Q: The target is a 4a-hydroxytetrahydrobiopterin dehydratase from Gammaproteobacteria: MSKLNDDLSKKKCQPCEGGLDPMTYDEAKHLLSKLSNGWILSQDGKKIYKDYKTKNYYEITSLINLVIWLSNKEDHHPEINFSYNTARITYFTYAINGLSENDFICASKIDLATKI

The starting binder is a nanobody, numbered sequentially along its chain: DVQLVESGGGLVQPGGSLRLSCAASGRTSGIFAMGWFRQAPGKAREFVVAILMFGITKDAVSLEGRFTISRDNAKNTVYLQINSLRPEDTAVYYCASGDDIDGLELGDPDYYDYWGQGTLVTVSS

Predicted complex (target, then binder):
């Protein structure tokens, strides 16, 4: 636990090597509590996701492009599903078949950019 | 390096409107956010409104939605529409850009890496 900053959005994603254990369900719930309302931990504890609804296609594509930009910058990639004015962003760390801190870091950065 | 040039300032009547422009040039592909700040004589620089590279905007709550930012990507230009102008809106208006999401603080001048020279808006009393 960092003594200097409890804010996930200020952290940088780190490479996640295979063979490491994913977060436990309790660890994931703790980090989930630091995210904005609407992020949901899947029942099996392996994914987090959030659904978005916007006024129009311009706003949804703006969100999607932000998420793509962030994914390239952090080198950590979500599943993105979207249509005219809805989207679901899902984080999962494939290398460990579950959740890593990176999933929550990226989610928190989306929260930061969308609350502004 | 990024260069920012503001234009469109001038003298306006109370209740009027004005549109400011900020043209960006140089290494514009790295810009994540652009914002507008203002500074009245003898006062601290104040956040007005900002836009993220993909259209998400944030404005200062105290300004009651009278300030609207928009972007023309083809021209690498952001605009500030100022409506219902009041004498207290008299200030030099600055455009600024930042290149990083990490630790994003749109209202903090220290977040922004590049600044324009400013354009003066005067609202007659």
């Amino acid at each position: 636990m960092s003594k200097l900053n409890d804010d996930l959005s200020k952290k940088k994603c780190q490479p996640c090597e295979g063979g490491l254990d994913p977060m436990t369900y309790d660890e994931a719930k703790h980090l989930l509590s630091k995210l904005s309302n609407g992020w949901i931990l899947s029942q099996d504890g392996k994914k987090i996701y959030k659904d978005y609804k916007t006024k129009n296609y311009y706003e949804i594509t703006s969100l999607i492009n932000l998420v793509i930009w962030l994914s390239n910058k952090e080198d950590h990639h979500p599943e993105i599903n979207f249509s005219y004015n809805t989207a679901r962003i899902t984080y999962f760390t494939y290398a460990i078949n579950g959740l890593s801190e990176n999933d929550f870091i990226c989610a928190s950065k989306i929260d930061l950019a969308t609350k502004i | 390096d990024v260069q920012l040039v503001e234009s469109g300032g001038g003298l306006v009547q109370p209740g009027g409107s004005l549109r400011l422009s900020c043209a960006a040039s140089g290494r514009t592909s790295g810009i994540f956010a652009m914002g507008w700040f203002r500074q009245a004589p003898g006062k601290a620089r104040e956040f007005v409104v900002a836009i993220l590279m993909f259209g998400i905007t944030k404005d200062a709550v105290s300004l009651e939605g009278r300030f609207t930012i928009s972007r023309d990507n083809a021209k690498n230009t952001v605009y500030l529409q100022i409506n219902s102008l009041r004498p207290e809106d008299t200030a030099v208006y600055y455009c600024a850009s930042g290149d990083d999401i990490d630790g994003l603080e749109l209202g903090d001048p220290d977040y922004y890496d590049y600044w324009g020279q400013g354009t003066l808006v005067t609202v007659s009393s």

A: All structures and binding outcomes here are computed predictions, not laboratory measurements.

Q: Do the edits F32L in CDR1 and D100Y in CDR3 make the nanobody a weaker binder?

A: Yes, it is predicted to be weaker. The variant loses an aromatic ring at one position and trades a negative charge for a ring at the other. Neither design settles into a reliable pose, so contacts cannot explain the difference. The starting sequence remains the parent.

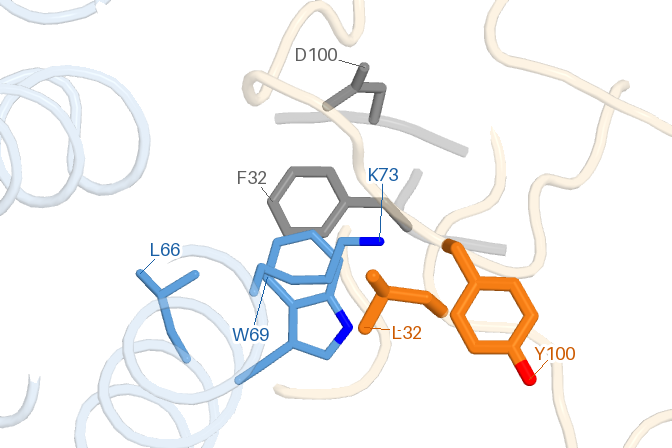
F32L and D100Y near target Leu66, Trp69 and Lys73, with old side chains gray, new ones orange and target residues blue. Each close-up shows one of several predicted models, with close polar atoms joined by dashes; only those that persist from model to model count as bonds in the text.

Q: Does combining G30S in CDR1 with M53K and K58Q in CDR2 damage binding?

A: It doesn't; predicted binding improves, and a defined pose appears. Binder Lys53 lies against target Trp69, while binder Gln58 hydrogen-bonds to the backbone of target Ala113 and rests against Lys115. Ser30 makes no consistent contact. Removing a positive charge beside Lys115 may help, but the edits' contributions cannot be separated. This variant becomes the parent.

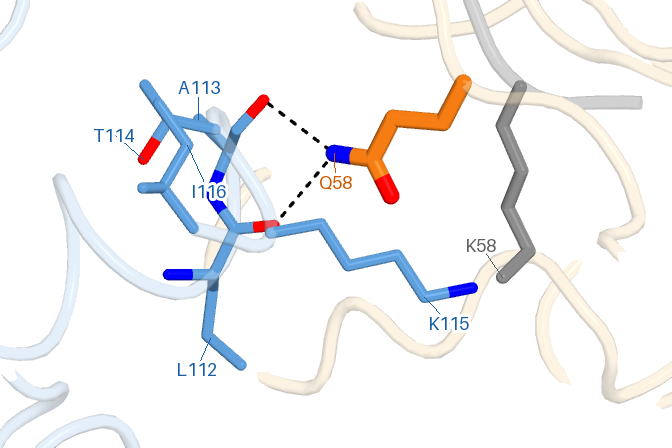
K58Q beside target Leu112, Ala113, Thr114 and Lys115.

Q: Does Q58N leave binding better or worse than the parent's?

A: Worse, by prediction, and the pose becomes uncertain. Asparagine keeps the amide but is one carbon shorter, so it may not reach the backbone of target Ala113 as glutamine does. Gln58 stays.

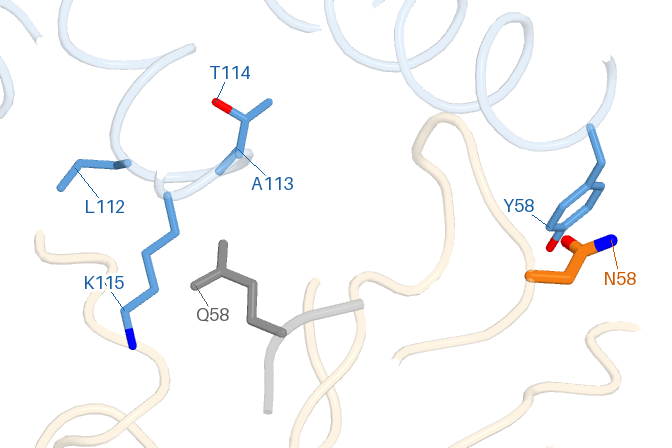
Q58N beside target Leu112, Ala113 and Lys115.

Q: Is the binder weaker with I101Y and D102W in CDR3?

A: Yes, far weaker in the prediction, with no dependable pose. In the parent, Ile101 fits against target Trp69, Leu70, Lys73 and Lys109, and Asp102 forms a salt bridge with Lys109, despite lying near the like-charged Glu74. Two large rings could crowd this site, and the salt bridge is no longer possible. Neither edit is kept.

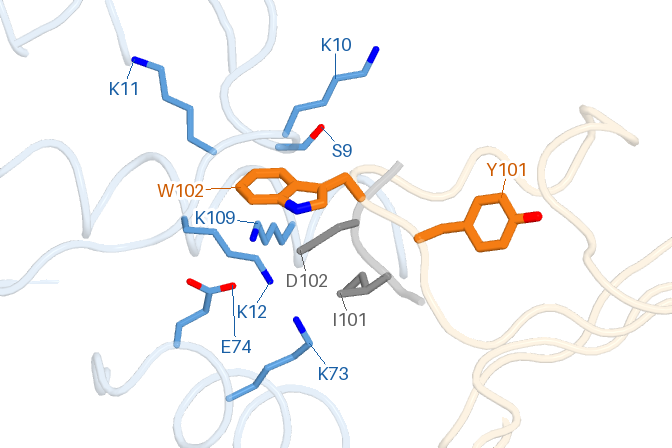
I101Y and D102W near target Lys12, Lys73, Glu74 and Lys109.

Q: Do F32I, Q58A and L104A, one in each CDR, harm binding?

A: They do; predicted binding suffers badly. The parent's Phe32 touches target Leu66 and Trp69, its Gln58 bonds to Ala113, and its Leu104 touches Leu112. All three side chains shrink, and the variant has no clear pose. Lost packing and the lost hydrogen bond could both contribute. The parent stands.

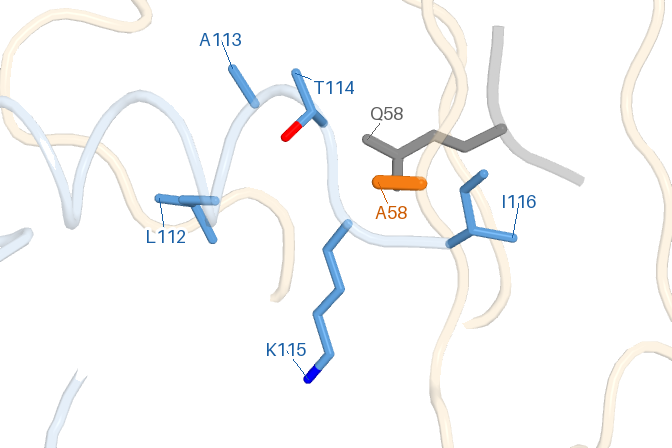
Q58A beside target Leu112, Ala113 and Lys115.

Q: Is binding better or worse with L104M in CDR3?

A: Far better, as predicted. Methionine packs against target Leu112 just as leucine does, and the neighboring binder Gly103 gains a backbone-to-backbone hydrogen bond with target Ser9. The flexible, unbranched side chain may let the loop settle more closely while preserving the hydrophobic contact. L104M is carried forward.

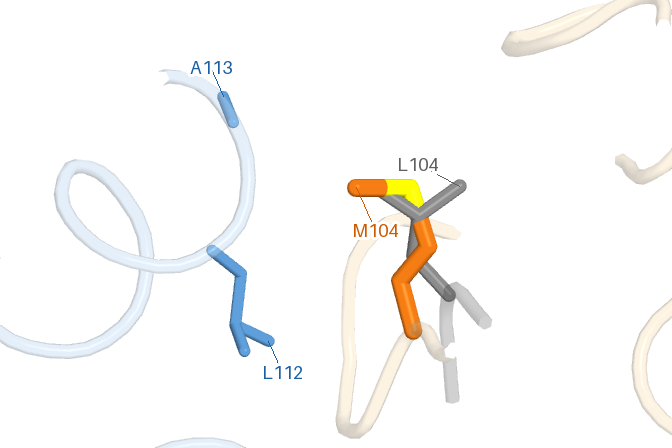
L104M beside target Leu112 and Ala113.

Q: Does G103Y, also in CDR3, weaken the binder?

A: Yes, it is expected to be much weaker. The parent's Gly103 bonds to target Ser9 through its backbone, whereas the variant has no reliable pose. Glycine permits close approaches and unusual backbone angles, and tyrosine probably interferes with one or both. Gly103 stays.

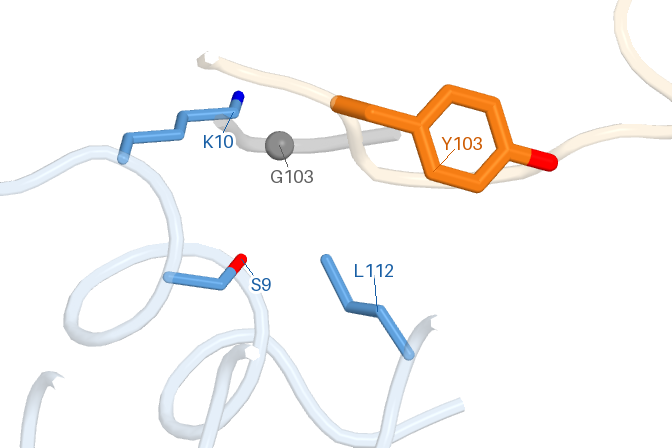
G103Y near target Ser9, Lys10 and Leu112.

Q: Do F54M in CDR2 and E105S in CDR3 damage binding?

A: They do; computed binding falls sharply and the pose is no longer defined. Binder Phe54 lies against target Asn65, Leu66 and Trp69, with a backbone hydrogen bond to Ser62. Binder Glu105 has no lasting contact. That makes the lost ring the likelier cause, though this pair alone cannot show it. Both edits are dropped.

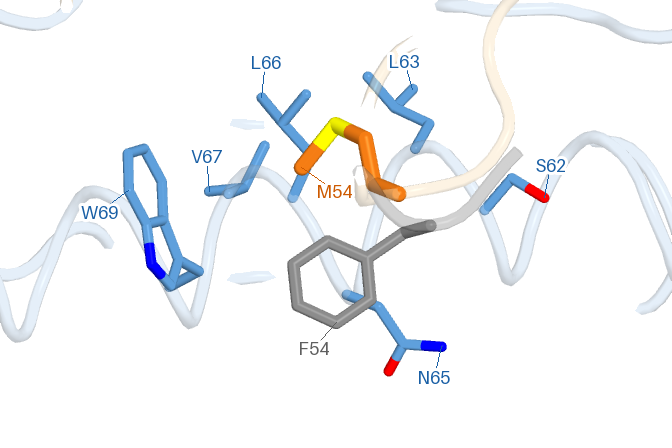
F54M near target Ser62, Asn65, Leu66 and Trp69.

Q: Is F54M by itself better or worse than the parent?

A: Far worse in the prediction, again without a clear pose, so this edit is enough to cause a large loss. Methionine is hydrophobic, but it apparently cannot replace a broad, rigid ring against the target helix bearing Leu66 and Trp69. Phe54 stays.

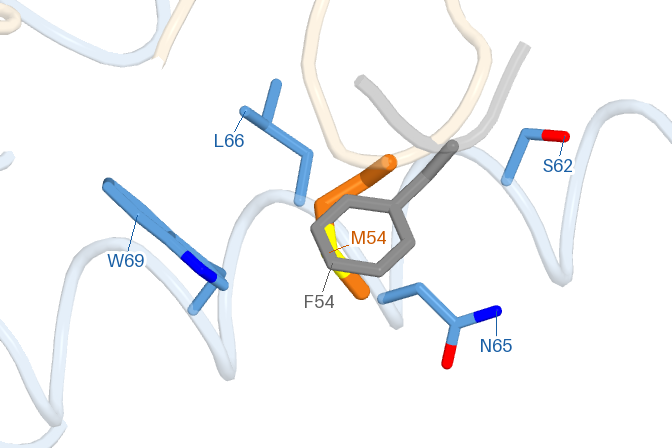
F54M beside target Ser62, Asn65, Leu66 and Trp69.

Q: Do E105D and Y112W, both in CDR3, make a weaker binder?

A: Not weaker; it is predicted to be stronger. One edit shortens an acidic side chain and the other enlarges an aromatic one. Neither position touches the target consistently before or after, so their contacts don't explain the gain. An effect on loop shape is possible. Both edits pass into the parent.

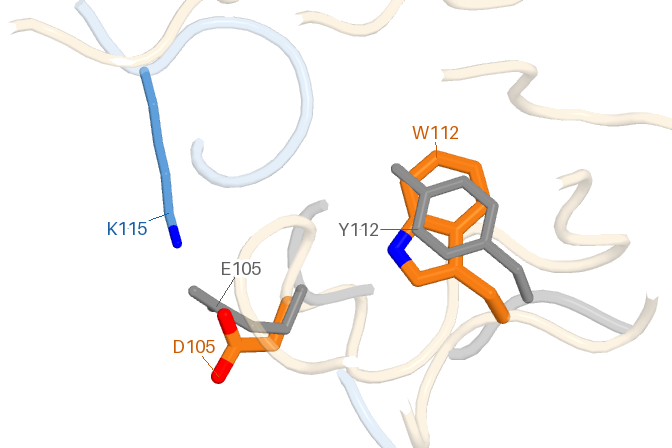
E105D and Y112W, shown with target Lys115.

Q: Does pairing I56V in CDR2 with I101E in CDR3 hurt binding?

A: It does; modelled binding drops steeply, and no trustworthy pose remains. The parent's Ile56 touches target Ser62 and Leu66, and its Ile101 touches Trp69 and Lys109. Valine removes one carbon, while glutamate puts a charge against the tryptophan, which may cost more than a nearby lysine repays. Either could be responsible, and both isoleucines stay.

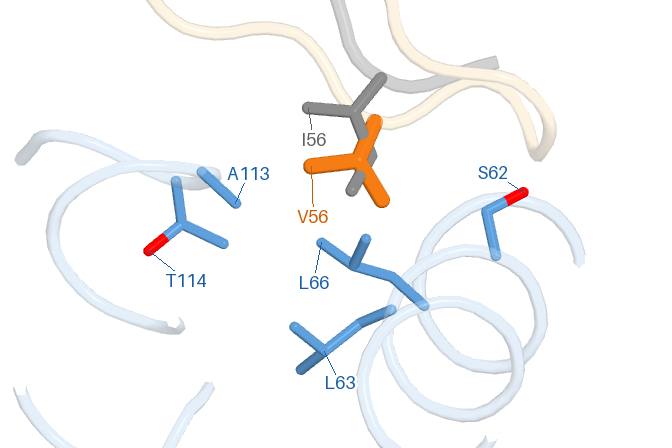
I56V near target Ser62, Leu63 and Leu66.

Q: Do K53E, F54S and I56Q in CDR2 leave binding better or worse?

A: Far worse, by prediction, with the pose unresolved. In the parent, these three residues together cover target Ser62, Asn65, Leu66 and Trp69. Reversing a charge and making two hydrophobic side chains polar probably strips away much of that packing. The parent is unchanged.

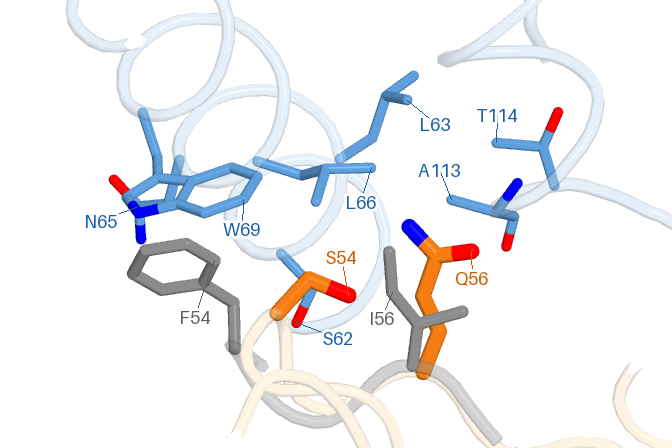
F54S and I56Q near target Ser62, Asn65, Leu66 and Trp69.

Q: Is the binder weaker with F32Y in CDR1 plus L52N and F54M in CDR2?

A: Yes, it is predicted to be far weaker, and it lacks a settled pose. Tyrosine adds a hydroxyl to the ring that meets target Leu66 and Trp69, and asparagine puts a polar group where leucine meets target Ala113. Since F54M causes a large loss alone, this says little about the other two edits. None is kept.

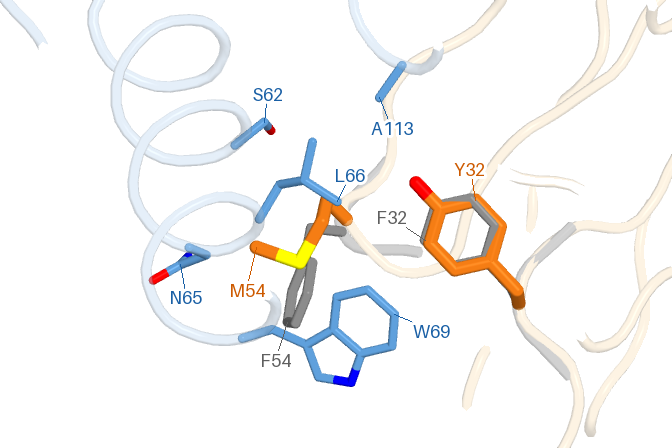
F32Y and F54M near target Leu66, Trp69 and Ala113.

Q: Do F54N in CDR2 and D100E in CDR3 damage binding?

A: They do; expected binding suffers heavily and the pose is uncertain. Binder Asp100 forms a salt bridge with target Lys73, and glutamate keeps that charge on a longer side chain. Replacing the Phe54 ring with a small amide seems the larger disruption, but the two are not separated. The parent stands.

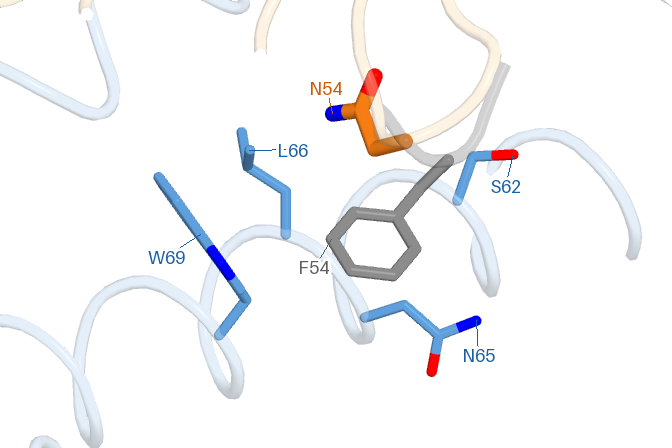
F54N beside target Ser62, Asn65, Leu66 and Trp69.

Q: Is binding better or worse with F54T and Q58N in CDR2?

A: Far worse as computed, with no convincing pose. The parent's Gln58 now bonds to the backbones of both target Leu112 and Ala113, which a shorter amide may struggle to reach. Threonine also offers much less surface to target Leu66 and Trp69 than phenylalanine. Both edits are set aside.

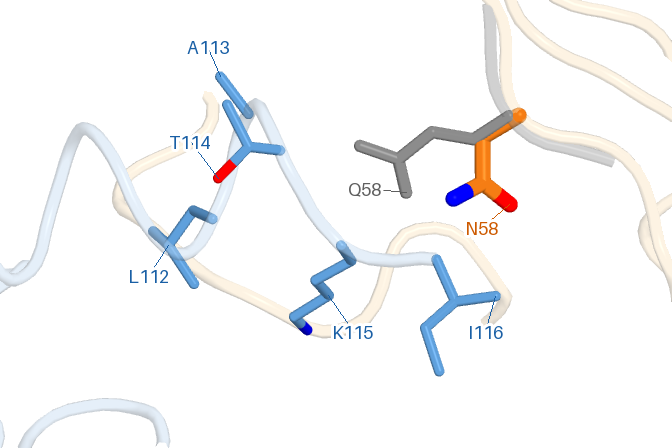
Q58N near target Leu112, Ala113 and Lys115.

Q: Do F54L in CDR2 and D102N in CDR3 make the binder weaker?

A: Yes, much weaker in the prediction, and without a reliable pose. Leucine is hydrophobic but lacks the flat ring. The parent's Asp102 forms salt bridges with target Lys12, Lys73 and Lys109, and neutral asparagine gives these up, although it would remove the repulsion from Glu74. Either loss could matter, and neither edit is kept.

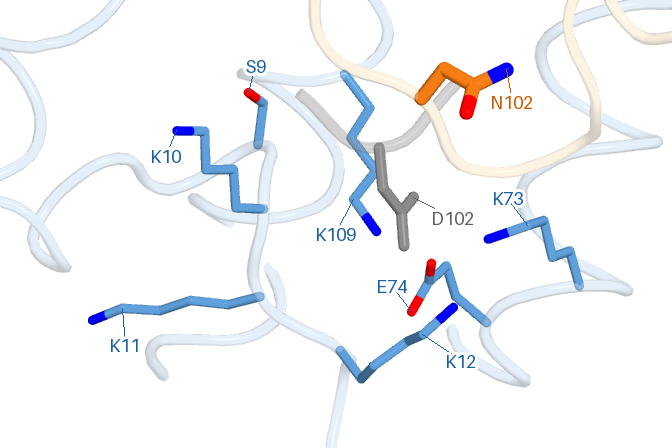
D102N near target Lys12, Lys73, Glu74 and Lys109.

Q: Which design is best overall?

A: The one carrying G30S, M53K, K58Q, L104M, E105D and Y112W: DVQLVESGGGLVQPGGSLRLSCAASGRTSSIFAMGWFRQAPGKAREFVVAILKFGITQDAVSLEGRFTISRDNAKNTVYLQINSLRPEDTAVYYCASGDDIDGMDLGDPDYWDYWGQGTLVTVSS

It is predicted to bind far better than the start, though its modelled interface is only moderately certain.

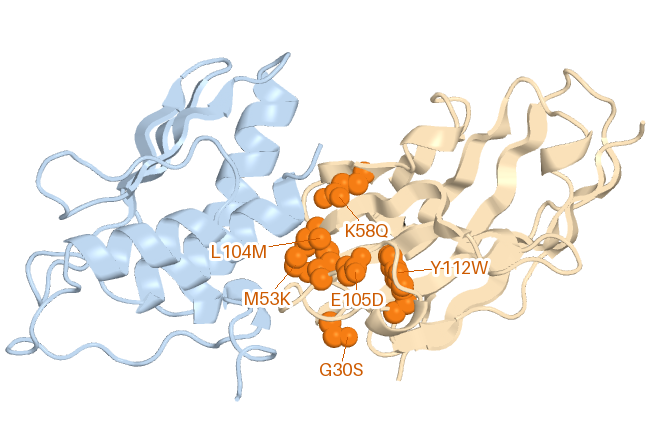
The whole final complex, with the target pale blue, the binder pale orange and side chains that differ from the start as orange spheres.

Q: What does this target want from a binder?

A: The predictions favor hydrophobic cover for the helix bearing target Leu66 and Trp69, supplied by binder Phe32, Phe54, Ile56 and Ile101, with Lys53 alongside. The aromatic ring at 54 is best supported: every variant replacing it fares far worse, although only methionine is tried alone.

At target Leu112 and Ala113, they favor nonpolar packing from binder Met104 and Leu52, with methionine well ahead of leucine at 104. They also favor glutamine at 58, long enough to bond to the target backbone, and glycine at 103, whose backbone meets target Ser9. Binder Asp100 and Asp102 supply negative charge for the cluster of target Lys12, Lys73 and Lys109.

The predictions argue against shortening Gln58, adding bulk at 103 or removing the ring at 54. Less certainly, because those edits come in combinations, they disfavor neutralizing Asp102 and putting polar or charged side chains on the hydrophobic patch.